The starting design is a 71-residue minibinder against the molecular chaperone DnaJ from Streptomycetaceae. Its first helix lies along a largely hydrophobic helical surface of the target, while its strands and loops reach both that surface and residues earlier in the target chain.

Target sequence: MTSDATVRIVVSTITAQVFSPFEALGCIRTLPSRLRNWDAAEKCWVISLTLVPELKAALAAEGFKVVVRDAKAGRAESPRRGRAADTWADAMYAAMDKALADRAYKALLPVLHPDRGGDTEAMQALNAARDRAVSR

Starting binder sequence: QNFRFYLGNKSLKMQKRMARALEKAANKDEGVVFRPVLIDGRVYMWFGRAEDLDYDEKERGYRRLREKDLQ

This is the structural model for those sequences.
Amino acid sequence: MTSDATVRIVVSTITAQVFSPFEALGCIRTLPSRLRNWDAAEKCWVISLTLVPELKAALAAEGFKVVVRDAKAGRAESPRRGRAADTWADAMYAAMDKALADRAYKALLPVLHPDRGGDTEAMQALNAARDRAVSR
Amino acid sequence: QNFRFYLGNKSLKMQKRMARALEKAANKDEGVVFRPVLIDGRVYMWFGRAEDLDYDEKERGYRRLREKDLQ
Repeated sequence: MTSDATVRIVVSTITAQVFSPFEALGCIRTLPSRLRNWDAAEKCWVISLTLVPELKAALAAEGFKVVVRDAKAGRAESPRRGRAADTWADAMYAAMDKALADRAYKALLPVLHPDRGGDTEAMQALNAARDRAVSR
Repeated sequence: QNFRFYLGNKSLKMQKRMARALEKAANKDEGVVFRPVLIDGRVYMWFGRAEDLDYDEKERGYRRLREKDLQ
């Protein structure tokens, strides 16, 4: 039952989307129901990120081919809304109180700064998220 | 209230550097910790109260990525 039965798992910041054939439903139903939800618009299961290794193992044991990939770069989701944050940095700010967020920001600057071999896009995302969090 | 975020599609080296920086920054908060975890070659920052993270780690078999693992 493996040649035509592929399950795609798209990993985001706090959730994963599971695009699966009907035959995989038994495996998905073994997950705690509070940590999985059907998304009718996207026609996929949305699960807690913590369940991905367990689900992957269960699917492989049943003979499914499992493909795991990242969501589009920079996409982030809040636990309560899934769409409250635009980037990984927005998710960070949404999850932290102000004091922790300030410390995290300061800790990440030297890592991401272009002068030290960092990542300009990640630094821009961090700065933008900080500006959005402050203006709220 | 456990919360995780993926550090992006950056190289594993960059993900580890970011995780190390964040873990050190979080260690001063009372009862709240950052715990980097490695899942399928990706580094996630797992954030929450230590007791909640310990429970989930025990139940799911995840473990914290240690300083030596980030070198």

Binder M18 and L22 sit among target W88, A104, L108 and L112, and binder F3 and F5 cover target A91, M92 and A95. All structures here are modeled, and every statement about binding is a prediction drawn from those models, with nothing measured. Each variant makes one replacement in the reference, the best design up to that point.

## Y62H

What happens when a binder loop tyrosine becomes histidine? Y62H ranks about level with the starting design, which remains the reference. The tyrosine rests against target T50 and hydrogen-bonds to its backbone, whereas the smaller histidine finds no lasting partner. Binder F3 and Y6 also lose target I14 and D70, respectively, so these contacts appear dispensable.

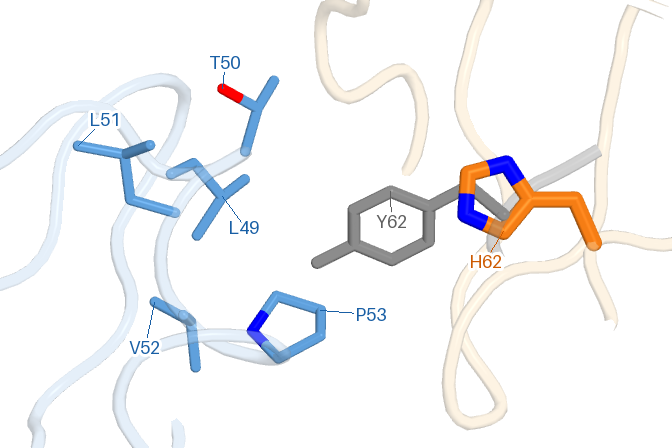
Y62H, with the old side chain in gray, the new one in orange and target residues L49 to P53 in blue. These views use one predicted model apiece and draw its polar contacts as dashes; some don't hold up in repeat predictions, and the text doesn't count them.

## R60D

Does reversing a charge in the same loop matter? R60D leaves predicted affinity about the same and is not kept. The arginine's salt bridge to target E54 disappears, the pose shifts, and binder D40 parts from target K56. Exposed salt bridges often contribute little because water competes for the charges, which may apply here.

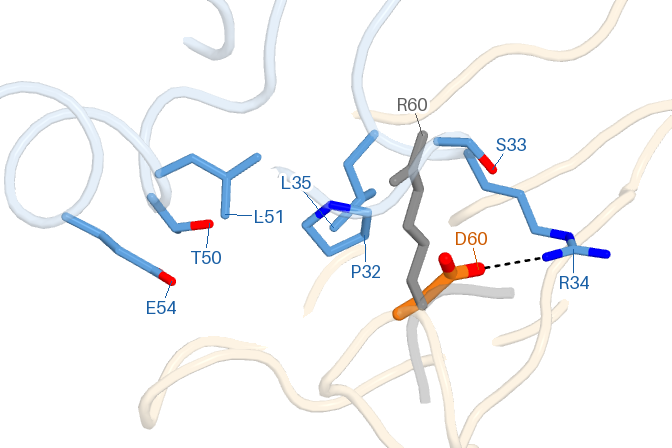
R60D, with target residues including R34, T50 and E54.

## N9A

How does alanine fare in the loop before the binder's first helix? N9A outperforms the reference in silico and takes its place. The asparagine only grazes target D70, while the alanine, in a shifted pose, sits against target D119. Binder K10 gains a backbone hydrogen bond to that aspartate, binder F5 reaches target M96, and binder Y6 trades target D70 for W88. A small side chain plausibly lets the loop settle closer.

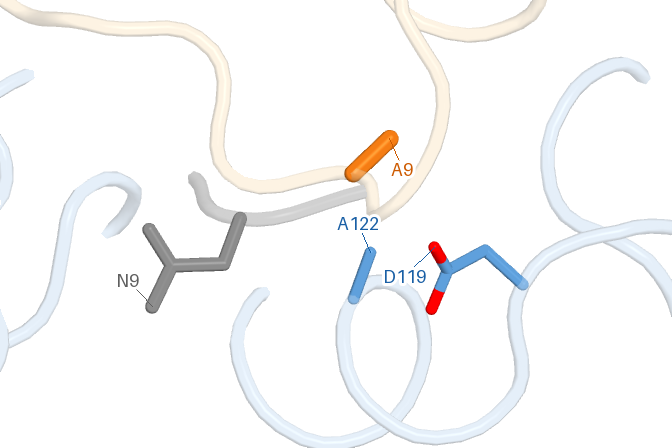
N9A beside target D119 and A122, with the old binder overlaid on the new pose.

## F5H

What does histidine do in place of phenylalanine on the binder's first strand? Predicted affinity falls with F5H, so phenylalanine stays. Its ring lies against target M92 and M96, but histidine holds neither. The pose shifts and binder Y6 loses target W88, although binder D29 gains a salt bridge to target R103. The methionines probably prefer a larger, less polar ring.

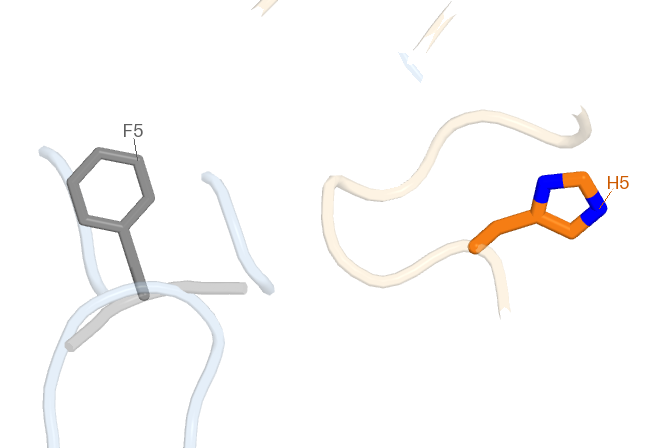
F5H, with the old binder overlaid on the new pose and no target residue near enough to draw.

## F5Y

And tyrosine at the same position? F5Y ranks lower and is set aside. Tyrosine still meets target M92 and M96 in a shifted pose, so the contacts alone do not explain the drop. Together with histidine, it suggests that polar groups are unwelcome at this hydrophobic site.

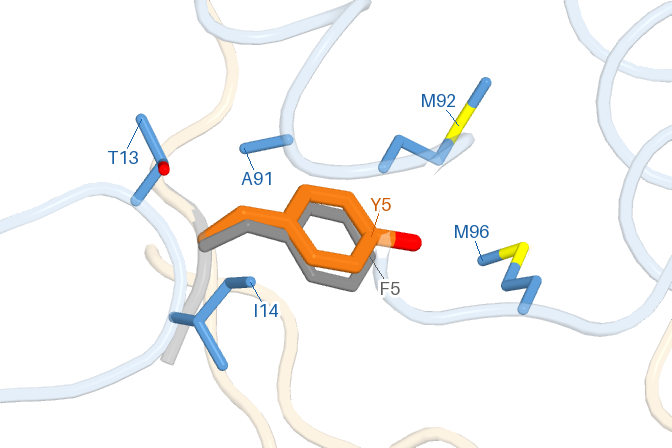
F5Y near target A91, M92 and M96, with the old binder overlaid on the new pose.

## E59D

What follows from shortening an acidic side chain in the binder's second helix? E59D makes no clear difference to the ranking, and the reference stands. Although the pose moves, neither glutamate nor aspartate engages the target steadily, and the charge is preserved.

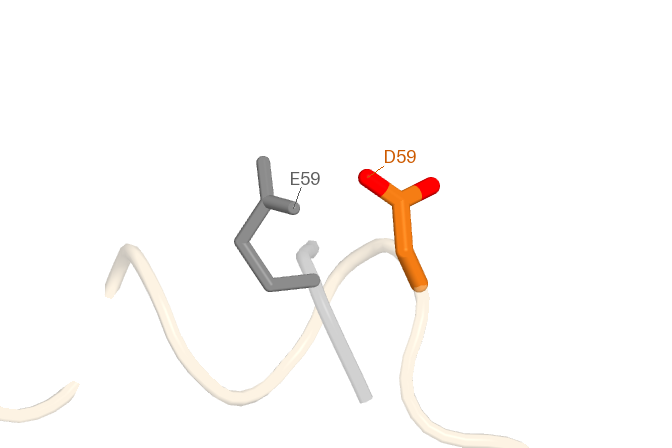
E59D in an overlay, with no target residue close enough to show.

## E59P

How does proline compare there? Predicted affinity is essentially unchanged with E59P, which is not carried forward. Proline brushes target E54, where glutamate has no stable contact. It can disrupt a helix, but no such cost is evident in this ranking.

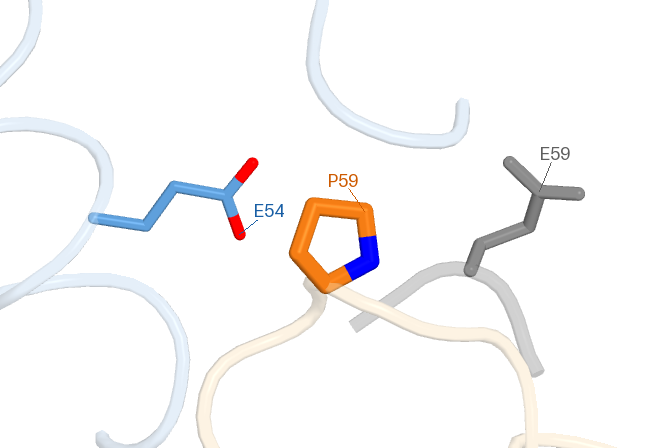
E59P in an overlay beside target E54.

## F47R

What if a phenylalanine on the binder's third strand becomes arginine? F47R is expected to enhance affinity and becomes the reference. Both residues lie against target A95, but arginine also hydrogen-bonds to its backbone, which a phenyl ring cannot do. The pose shifts too, bringing binder F3 against target W38, with which binder N2 and R4 form backbone hydrogen bonds. Either change could contribute.

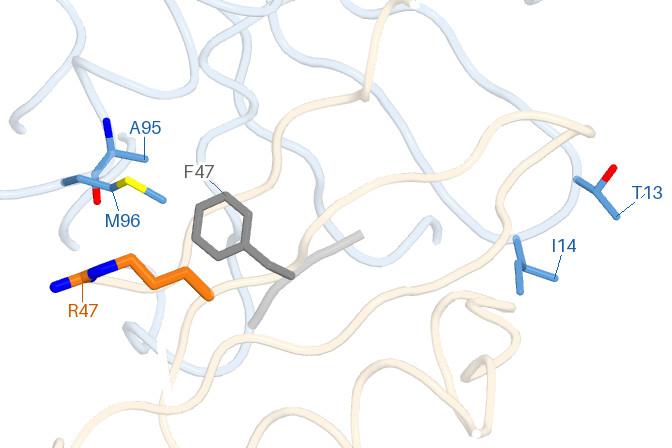
F47R with target T13, I14, A95 and M96.

## A26L

How does leucine compare with alanine late in the binder's first helix? Predicted affinity rises with A26L, and it is kept. Alanine scarcely reaches target L100 and R103, whereas leucine fits against target L100 and A104. The longer side chain probably fills spare room and extends the helix's hydrophobic face. Binder K10 also gains a salt bridge to target E121.

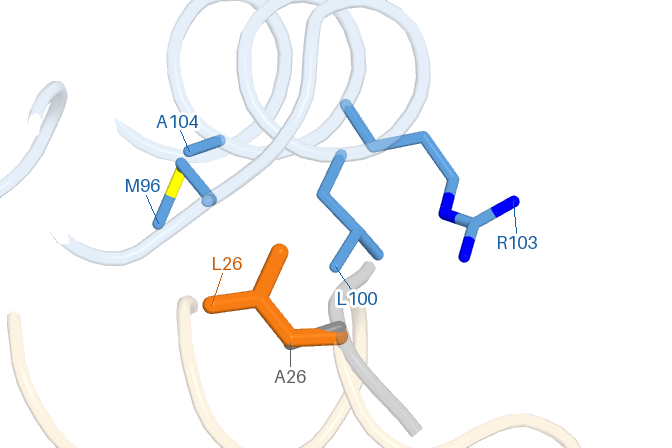
A26L with target M96, L100, R103 and A104.

## A21F

What about phenylalanine for another alanine in that helix? A21F ties roughly with the reference and is not adopted. The ring keeps the contact with target A107 and adds V111, while binder F34 loses target M96. Gain and loss may offset each other.

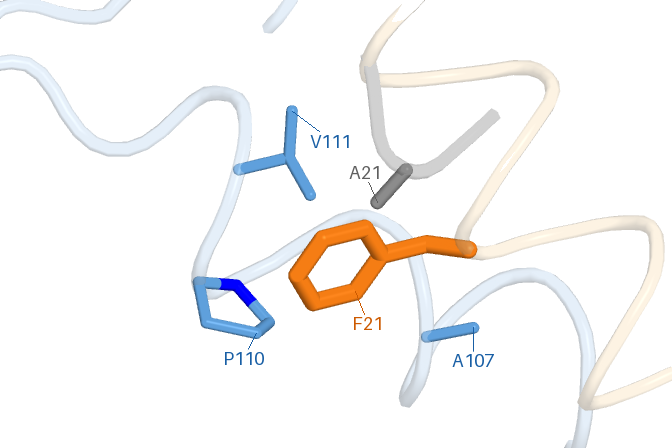
A21F with target A107, P110 and V111.

## I39K

Does a charge on the binder's second strand change anything? I39K ranks about the same, so isoleucine stays. Neither residue has a steady target partner at this stage. As the pose shifts, binder F5 picks up target M96 and binder K10 lets go of target E121, with no clear net effect.

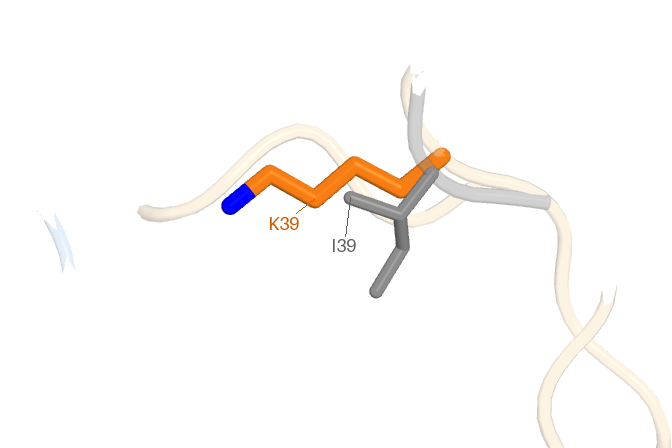
I39K in an overlay, with no target residue within drawing range.

## K10F

What comes of exchanging the loop lysine before the binder's first helix for phenylalanine? K10F underperforms in silico and is dropped. Lysine provides a backbone hydrogen bond to target D119 and a salt bridge to E121. Phenylalanine instead meets target W88 and A122, and binder M14 loses target V111, L112 and G118. The ring seems to gain its hydrophobic contacts by disturbing the fit along the target's acidic loop.

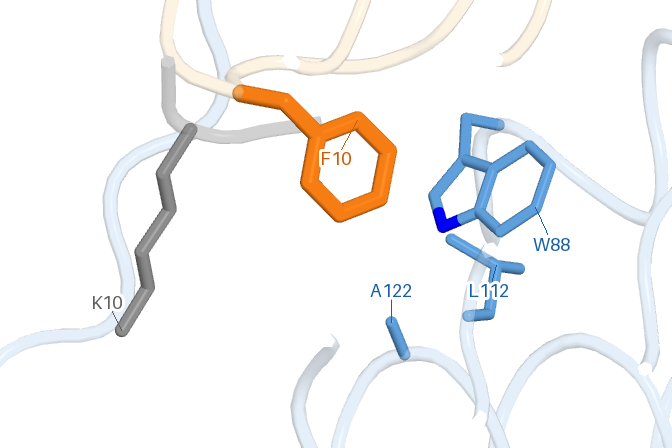
K10F in an overlay with target W88, L112 and A122.

## M14T

How does threonine serve in place of methionine early in the binder's first helix? Predicted affinity holds about steady with M14T, and the reference is unchanged. Methionine nestles against target V111, L112 and G118, while the shorter threonine only skims that area. Close packing here appears less important than the structure suggests.

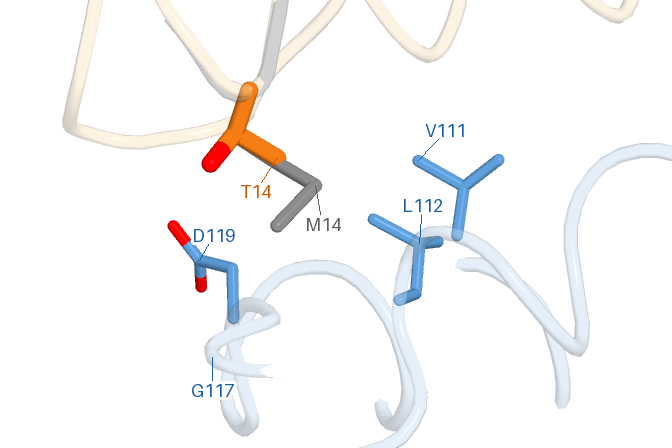
M14T in an overlay with target V111, L112, G117 and D119.

## D56L

What is the effect of turning an aspartate in the binder's second helix into leucine? D56L ranks higher and becomes the reference. Aspartate is only marginally in touch with target R34 and N37, and leucine has no lasting contact. Binder F5 gains target M96, while binder K10, L22 and R47 each lose an interaction. These contacts do not explain the improvement.

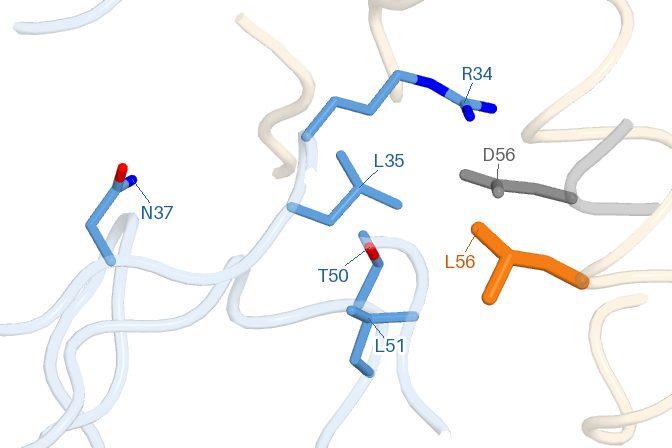
D56L with target R34, L35, N37, T50 and L51.

## A9F

How does phenylalanine fare at binder loop position 9? A9F is expected to reduce affinity sharply, so alanine stays. The ring leaves alanine's partner, target D119, for W88, L112 and A122. Binder K10 loses its backbone hydrogen bond to target D119, and binder M14 loses target V111 and L112. As with K10F, bulk probably displaces the loop. Since M14T is tolerated, the lost methionine contacts are unlikely to be the whole cause.

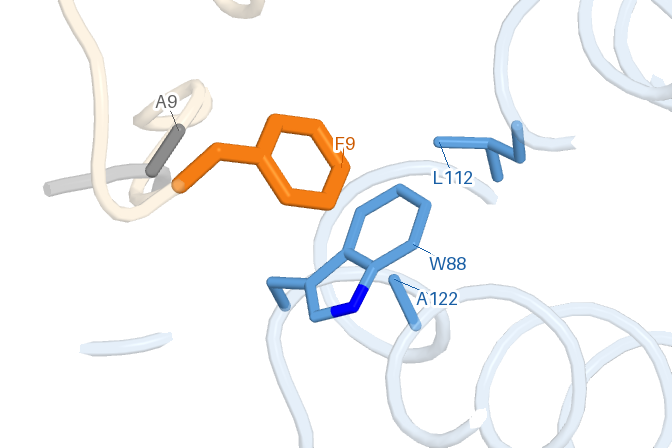
A9F in an overlay with target W88, L112 and A122.

## R60N

What does a neutral amide do at binder loop position 60? R60N performs much like the reference in silico and is not retained. Arginine by now has no steady contact, whereas asparagine hydrogen-bonds to target S48, and binder N2 and R4 pair with the backbone of target W38. Added hydrogen bonds may simply replace those made with water.

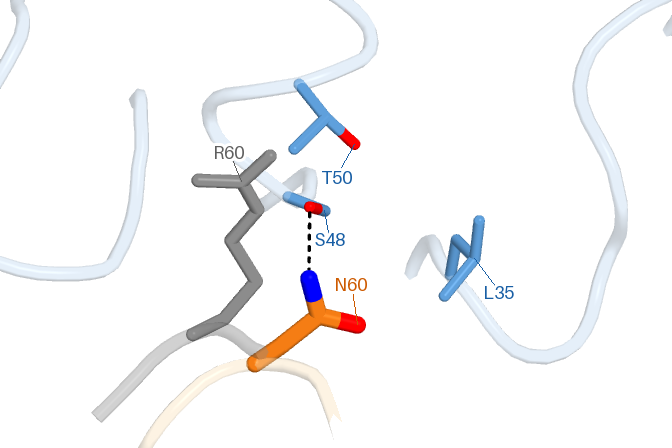
R60N in an overlay with target L35, S48 and T50.

## The resulting design

The best design carries N9A, A26L, F47R and D56L. It ranks far higher than the start, and its interface is predicted with confidence.

Final binder sequence: QNFRFYLGAKSLKMQKRMARALEKALNKDEGVVFRPVLIDGRVYMWRGRAEDLDYLEKERGYRRLREKDLQ

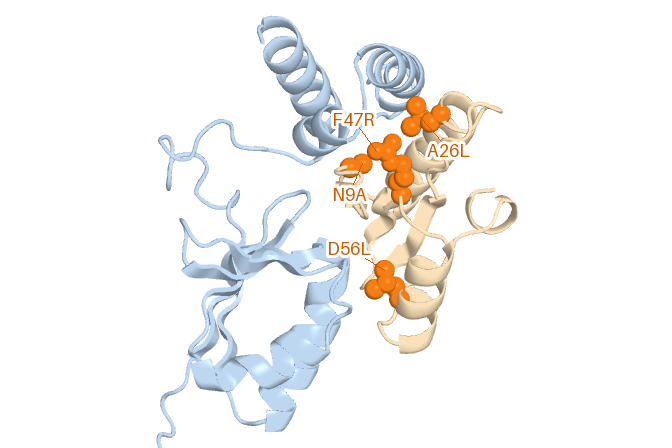
The final complex, with the target in pale blue, the binder in pale orange and the side chains that differ from the start as orange spheres.

## What does this target want from a binder?

The predictions favor a hydrophobic helix face, with binder M18, L22 and L26 covering target W88, L100, A104, L108 and L112, and binder F34 alongside at target M96 and L100. Of these, only position 26 is varied, and leucine ranks above alanine. Against target M92 and M96, they favor phenylalanine at binder position 5 over either more polar ring.

Around that core, they favor a small residue at binder position 9 and lysine over phenylalanine at 10, both next to target D119. Arginine is preferred at binder position 47, where it reaches the backbone of target A95, and leucine at 56 for reasons that remain unclear.

The changes to avoid are polar rings at binder position 5 and bulky aromatics at 9 or 10, even when they make new contacts. The replacements tried at binder positions 14, 21, 39, 59, 60 and 62 leave predicted affinity about where it is.